Side chains at the interface of a minibinder and an Acetomicrobium DUF4351 domain-containing protein

Target sequence: MPSLAEKLIKQGEKRGEEKGKIEGKQELLIKFLRRKFNITPKDEKTIRSVTDESKLDAAAEAVLDAKSKDEVLKVLG

Starting binder, 83 residues: SEREEDERMARRFHRFLVEAMELDPGQEAEVRRGIREIVEAARRKGRSAKRYLKDHFFVFLRVDLRGTFEDLLEFLRQLARRV

The predicted pose of the binder on its target:
Amino acid sequence: MPSLAEKLIKQGEKRGEEKGKIEGKQELLIKFLRRKFNITPKDEKTIRSVTDESKLDAAAEAVLDAKSKDEVLKVLG
Amino acid sequence: SEREEDERMARRFHRFLVEAMELDPGQEAEVRRGIREIVEAARRKGRSAKRYLKDHFFVFLRVDLRGTFEDLLEFLRQLARRV
Repeated sequence: MPSLAEKLIKQGEKRGEEKGKIEGKQELLIKFLRRKFNITPKDEKTIRSVTDESKLDAAAEAVLDAKSKDEVLKVLG
Repeated sequence: SEREEDERMARRFHRFLVEAMELDPGQEAEVRRGIREIVEAARRKGRSAKRYLKDHFFVFLRVDLRGTFEDLLEFLRQLARRV
């Protein structure tokens, strides 16, 4: 039986495939930014409009160092 | 150098996890060791640790949102094993 960590790794990979890799990344970014920063419905709409996977990946990397939502959102923009 | 870039990325991931999961000093050390093992495993296979960590960043976000410290350690062990 896989451990919880193995399940989380597999769920991340599977969830992306089930909803599409793009939609999965959009949702994770929204959830993290909503938790850590004060984001608006307009911010969420902006994130959902980005379909360029390289931009989503760059935004995820920006999350590592970000001190504000704008640092992440500008990478998408 | 590639080794320096890998180490810089590893430090960024360590800092992120310490802050996001509010780790204490002992937990910080265990996580640092787990990340170091990933970097070493990647080096042994001739793969970029920097790229490998970046490719799995969305899974790191999920661990932060849902997991415990023990889940984080197991996640790091699995990443090192799967390189």

The site on the target is helical. Its nonpolar residues include Leu28, Leu29, Phe32, Ala60, Val63 and Leu64, along with Leu4, Leu8 and Ile9 near the N-terminus. Lys31 and Arg35 bring positive charge, while Glu13, Glu61 and Asp65 bring negative charge. All structures and outcomes here are predictions, with no binding measurements behind them.

Each trial alters the current lead, initially the starting binder, and is compared with it.

Trial 1. What happens when binder Phe16 to Val is paired with Leu65 to Asn? Phe16 rests against target Phe32, Val63 and Leu64, and Leu65 against target Arg35.

Result: The variant scores below the current lead and cannot be placed reliably on the target. Both substitutions remove nonpolar surface, a likely cause, but their effects cannot be separated.

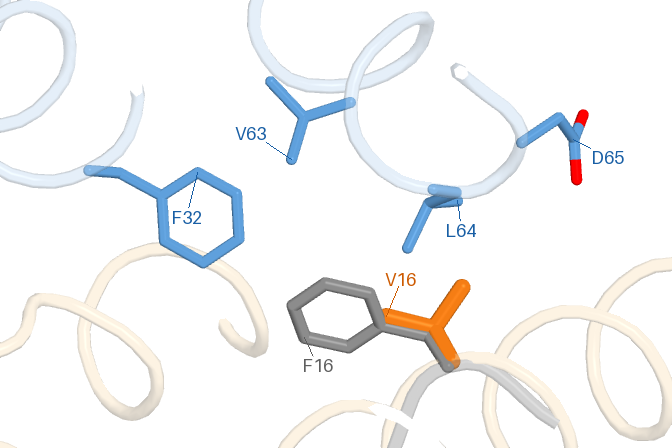
Binder Phe16 to Val, overlaid on the earlier pose, with the old side chain gray, the new one orange, and target Phe32, Val63, Leu64 and Asp65 blue. Here and below, any dashes link polar atoms that lie close in one sampled model; some don't hold up in repeat predictions, and the text doesn't count them.

Trial 2. Binder Phe57, on helix 3, touches target Ala60, Val63 and Leu64. How does Phe57 to Ala fare?

Result: It scores below the current lead, and its position on the target is uncertain. A methyl group is probably too small to cover this nonpolar patch.

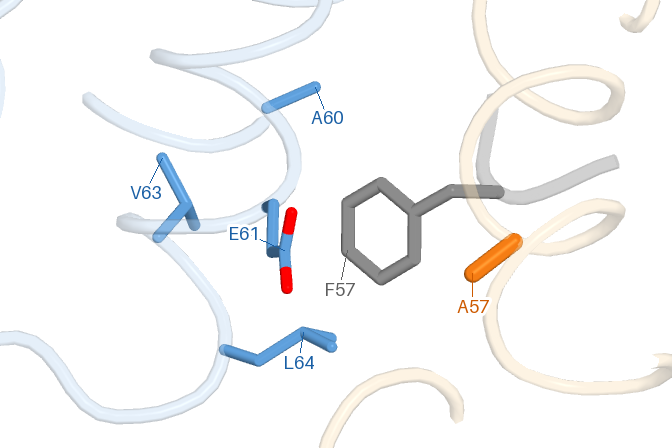
Binder Phe57 to Ala beside target Ala60, Glu61, Val63 and Leu64.

Trial 3. On binder helix 1, Arg12 forms salt bridges with target Glu61 and Asp65. What does Arg12 to His do?

Result: Histidine scores below the current lead, with no dependable model of the complex. Shorter and mostly uncharged, it is unlikely to bridge the two acids.

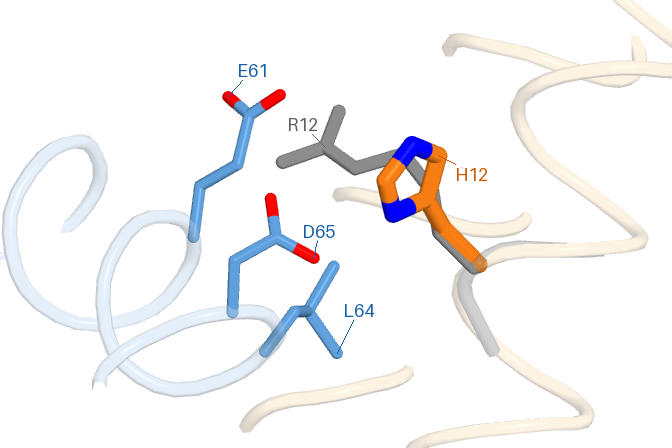
Binder Arg12 to His, overlaid on the earlier pose, with target Glu61, Leu64 and Asp65.

Trial 4. What follows from Gln78 to Glu on binder helix 4? The glutamine lies against target Glu6 and Ile9 and hydrogen-bonds to Glu6.

Result: The variant scores about level with the current lead, which stays. Glu78 holds no lasting contact, suggesting that the glutamine's interactions add little.

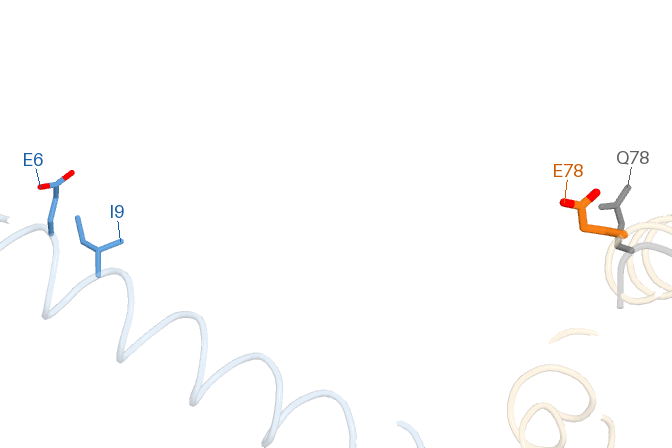
Binder Gln78 to Glu near target Glu6 and Ile9.

Trial 5. Lys54, on binder helix 3, lies along target Glu61 and pairs with its charge. How does Lys54 to Ala compare?

Result: This design scores below the current lead and has no clear placement on the target. Losing both the salt bridge and the long side chain is the probable reason.

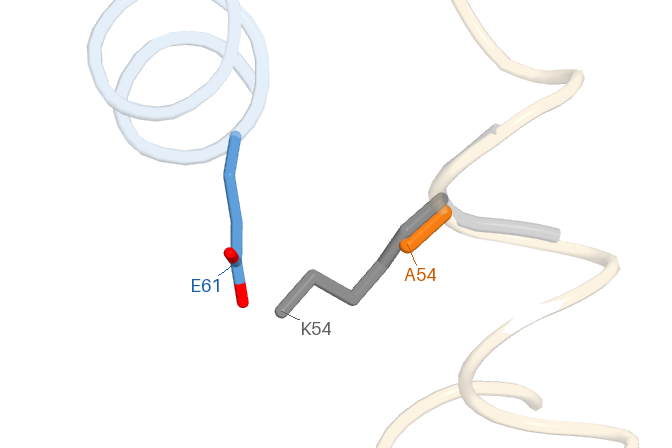
Binder Lys54 to Ala, overlaid on the earlier pose, with target Glu61.

Trial 6. What about binder Phe57 to Leu, which replaces the ring touching target Ala60, Val63 and Leu64?

Result: Leucine scores far above the current lead and is carried forward. It meets target Ala60, Glu61 and Leu64. Binder Arg12 also gains packing against target Glu61, and binder Phe58 against target Asp57. Given the alanine result, the position seems to need nonpolar bulk, in a shape that lets the helices settle together better than the ring allows.

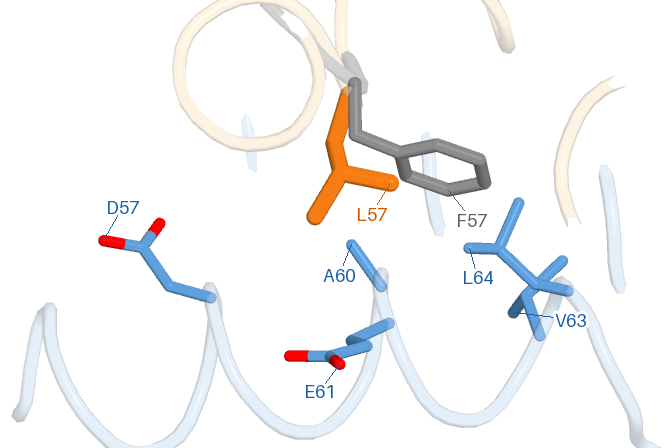
Binder Phe57 to Leu among target Asp57, Ala60, Glu61, Val63 and Leu64.

Trial 7. Asp64, on binder helix 3, engages target Arg35 through a salt bridge and a backbone hydrogen bond. What does Asp64 to Ala do?

Result: The variant scores above the current lead and replaces it. The backbone bond survives, the salt bridge goes, and binder Leu61 now reaches target Leu28. Alanine favors helices, which may outweigh the lost charge pair, though the contacts alone do not settle the reason.

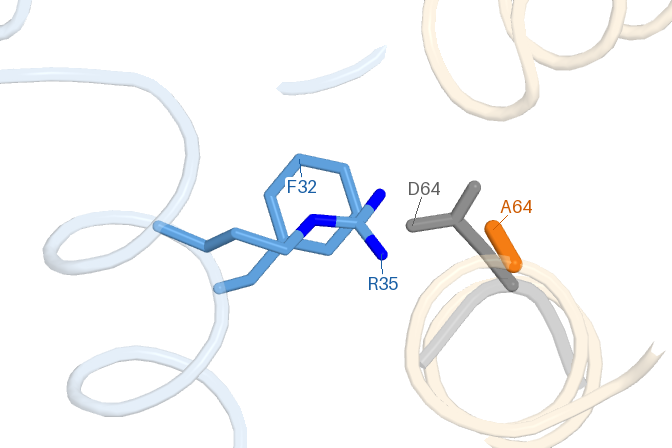
Binder Asp64 to Ala beside target Phe32 and Arg35.

Trial 8. How does Leu79 to Met fare on binder helix 4, where the leucine only grazes target Ile9?

Result: The two score about the same, so leucine stays. Methionine finds no consistent partner, as suits a peripheral position. Binder Leu61 loses its contact with target Leu28 at no evident cost.

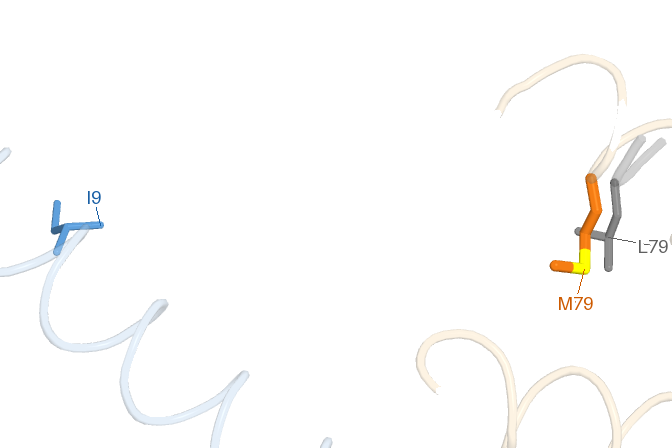
Binder Leu79 to Met near target Ile9.

Trial 9. Asp71, also on binder helix 4, leans on target Leu4. What comes of reversing its charge with Asp71 to Arg?

Result: It scores on a par with the current lead and is not kept. Arg71 makes no stable contact, and binder Leu61 again parts from target Leu28. Neither lost contact appears decisive.

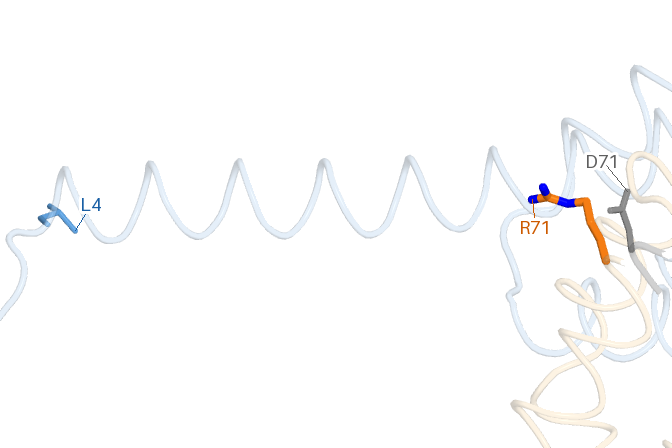
Binder Asp71 to Arg near target Leu4.

Trial 10. Asp55, on binder helix 3, has no regular partner on the target. What is the effect of Asp55 to Leu?

Result: The score is essentially unchanged, and the current lead stands. Leucine also stays clear of the target, which probably explains the tolerance. Binder Arg12 loses touch with target Leu64, and binder Leu61 with target Leu28.

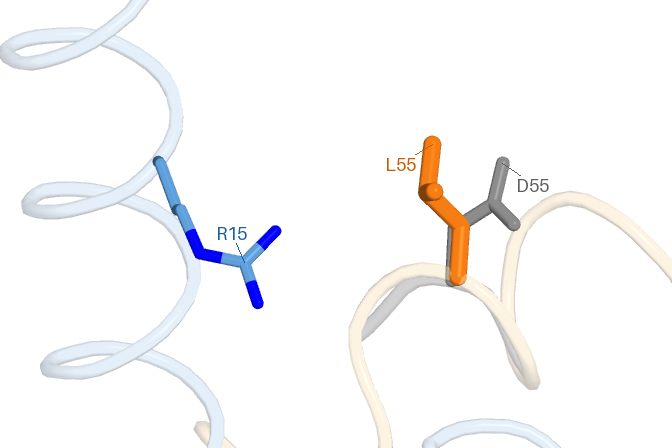
Binder Asp55 to Leu, shown with target Arg15.

Trial 11. What happens with Arg12 to Lys and Arg15 to Lys together on binder helix 1? Arg12 touches target Glu61 and Leu64 and bridges to Glu61 and Asp65. Binder Arg15 pairs with target Asp65 and sits near the like charge of target Lys67.

Result: The pair scores below the current lead. Lys12 keeps only the Asp65 salt bridge, and Lys15 has no lasting contact. Binder Phe16 loses target Val63, binder Ala20 loses target Phe32, and binder Ala64 loses its bond to target Arg35. Since charge is conserved, arginine's broad, forked tip probably matters at one or both positions.

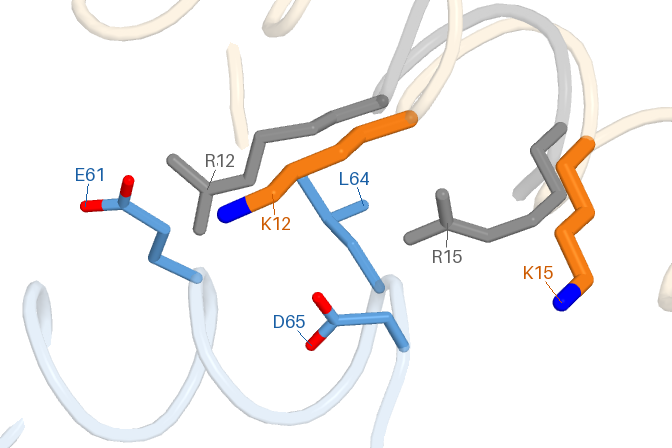
Binder Arg12 to Lys and Arg15 to Lys with target Glu61, Leu64 and Asp65.

Trial 12. Binder Leu57 sits against target Ala60, Glu61 and Leu64. How does Leu57 to Glu compare?

Result: Glutamate scores far below the current lead. The binder is modelled in a different pose, with Glu57 forming a salt bridge to target Arg35. The original patch, largely nonpolar and edged by an acid, is presumably a poor place to bury negative charge.

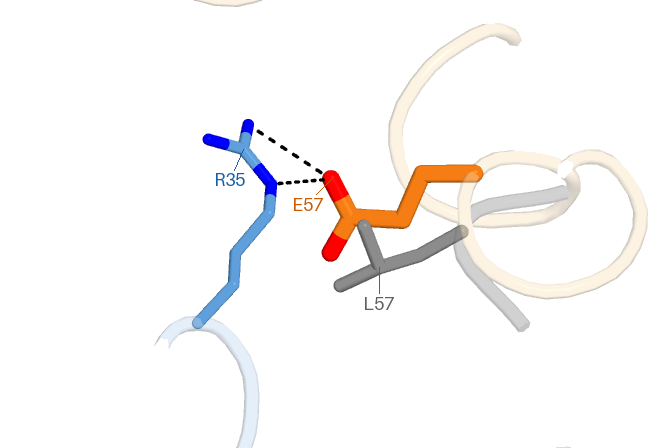
Binder Leu57 to Glu with target Arg35, the earlier binder overlaid on the variant's pose.

Trial 13. What happens when binder Phe13 to Val accompanies Arg66 to Asp? Phe13, on helix 1, contacts target Leu64, and Arg66, on helix 3, lies near the positively charged target Lys31.

Result: This variant scores above the current lead, and both substitutions are carried forward. Val13 only brushes target Leu64, Asp66 forms a salt bridge with target Lys31, and binder Leu61 gains target Leu29. Turning repulsion into attraction is a plausible reason, but neither substitution is tested alone.

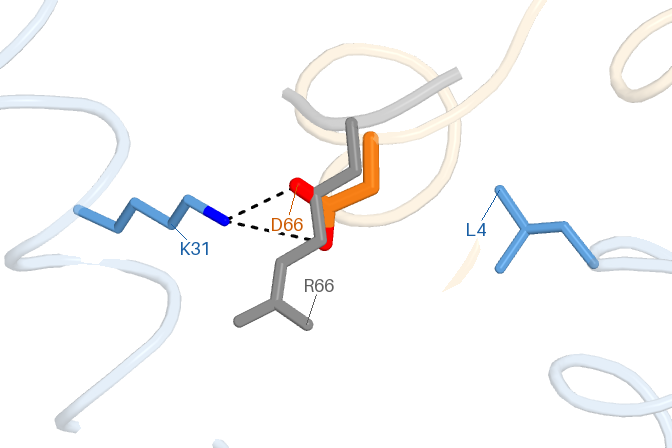
Binder Arg66 to Asp with target Leu4 and Lys31.

Trial 14. Binder Asp55 still has no firm contact with the target. What does Asp55 to Ile do?

Result: Isoleucine scores about even with the current lead and is not adopted. Like leucine, it forms no persistent contact, so its nonpolar surface seems to go unused.

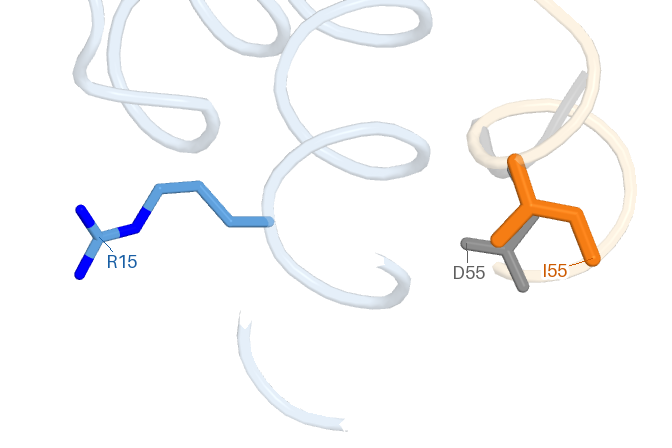
Binder Asp55 to Ile, shown with target Arg15.

Trial 15. How do Phe58 to Asp and Leu61 to Met fare together on binder helix 3? Phe58 nestles among target Lys25, Leu28, Leu29, Leu56, Asp57 and Ala60, while Leu61 meets target Leu28, Leu29 and Phe32.

Result: Together they score far below the current lead. Asp58 hardly reaches target Leu28, whereas Met61 contacts target Leu28, Phe32, Ala60 and Val63. Binder Leu57 loses target Ala60, and binder Asp66 its salt bridge to target Lys31. Exchanging a well-enclosed ring for a charge is the likelier cause, although methionine may contribute.

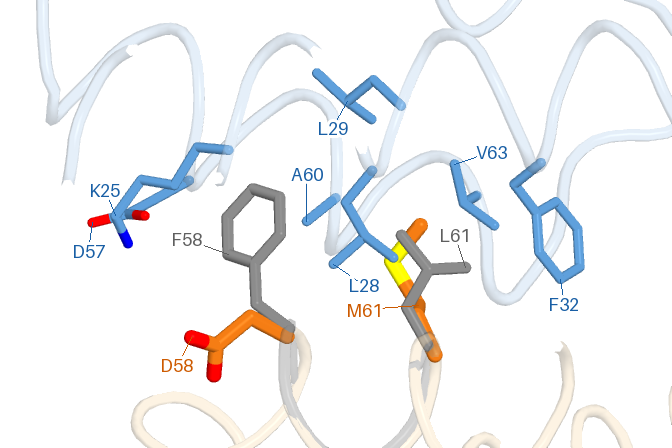
Binder Phe58 to Asp and Leu61 to Met among target Lys25, Leu28, Leu29, Phe32, Asp57, Ala60 and Val63.

Trial 16. Binder Arg12 bridges target Glu61 and Asp65 and touches target Leu64, which binder Val13 just skims. What follows from Arg12 to Glu with Val13 to Ile?

Result: The design scores far below the current lead. Glu12 faces both target acids, while Ile13 remains at the fringe of Leu64. Binder Ala20 loses target Phe32, and binder Leu61 loses target Leu29. Charge repulsion would fit the other trials at position 12, though it is not isolated here.

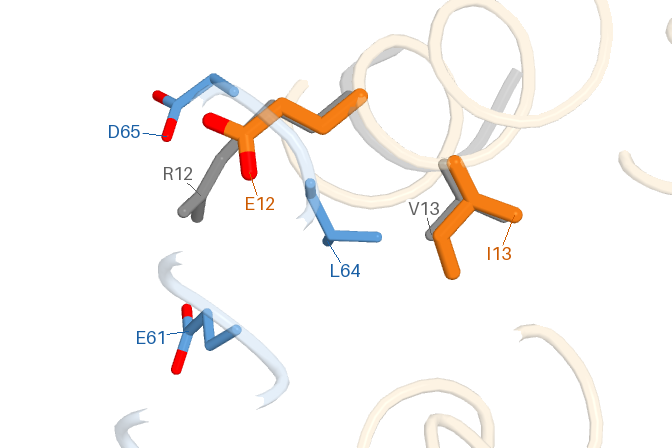
Binder Arg12 to Glu and Val13 to Ile with target Glu61, Leu64 and Asp65.

Trial 17. What comes of binder Asp55 to Glu, which lengthens a side chain with no settled target contact?

Result: It scores much the same as the current lead, so aspartate remains. Glu55 also fails to engage the target. The backbone hydrogen bond between binder Leu65 and target Arg35 disappears without apparent penalty.

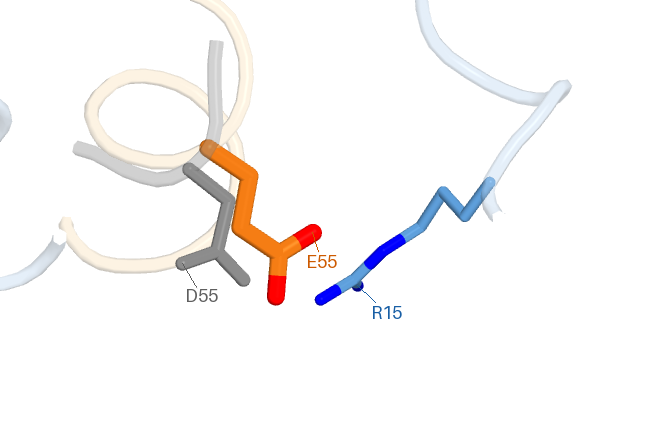
Binder Asp55 to Glu, shown with target Arg15.

Trial 18. Leu65, on binder helix 3, lies against target Lys31, Phe32 and Arg35 and has a backbone hydrogen bond to Arg35. How does Leu65 to Ala fare?

Result: Alanine scores far below the current lead. It still touches target Lys31 and Phe32 but loses Arg35 entirely, and binder Leu61 loses target Leu28 and Leu29. Because the hydrogen bond seems dispensable in trial 17, the missing bulk is the more likely cause.

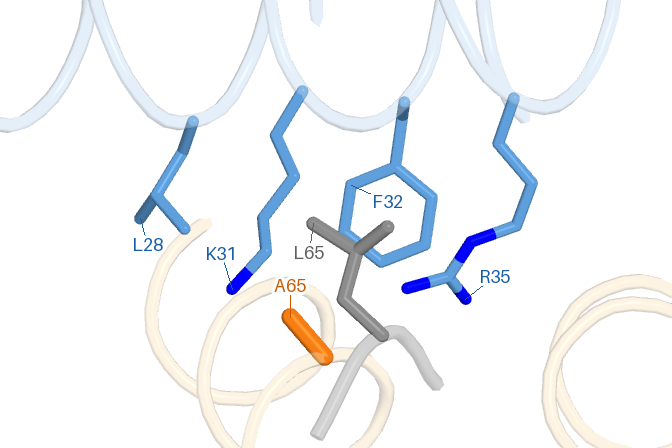
Binder Leu65 to Ala with target Leu28, Lys31, Phe32 and Arg35.

The best design overall comes from trial 13 and scores far above the starting binder. It carries Phe13 to Val, Phe57 to Leu, Asp64 to Ala and Arg66 to Asp.

Final sequence: SEREEDERMARRVHRFLVEAMELDPGQEAEVRRGIREIVEAARRKGRSAKRYLKDHLFVFLRVALDGTFEDLLEFLRQLARRV

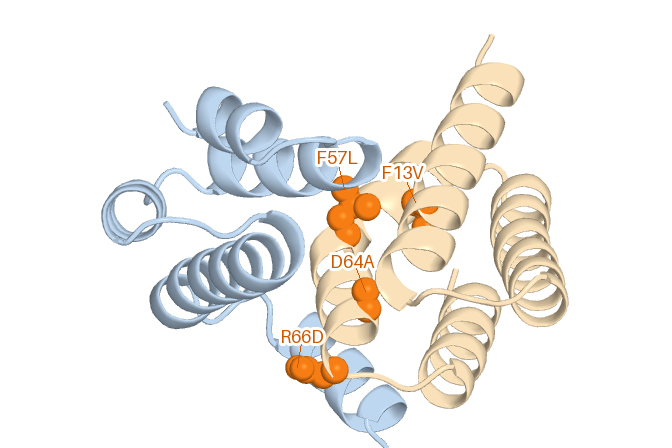
The whole final complex, with the target pale blue, the binder pale orange and the side chains that differ from the start as orange spheres.

For this target, the predictions favor a nonpolar face on binder helix 3, with Leu57, Phe58, Leu61 and Leu65 covering the surface around target Leu28, Phe32 and Ala60, joined by Phe16 from binder helix 1. Leucine is the best residue tried at binder positions 57 and 65. The case for positions 16, 58 and 61 rests on contacts and paired substitutions.

Around that face, the predictions favor complementary charges: binder Arg12, Arg15 and Lys54 toward target Glu61 and Asp65, and probably binder Asp66 toward target Lys31. Not every salt bridge helps, since alanine is preferred at binder position 64. Binder positions 55, 71, 78 and 79 tolerate the substitutions tried. The changes to avoid in the binder are shrinking positions 54, 57 or 65 to alanine, replacing Arg12, and setting an acid against the target's nonpolar patch or its acidic pair.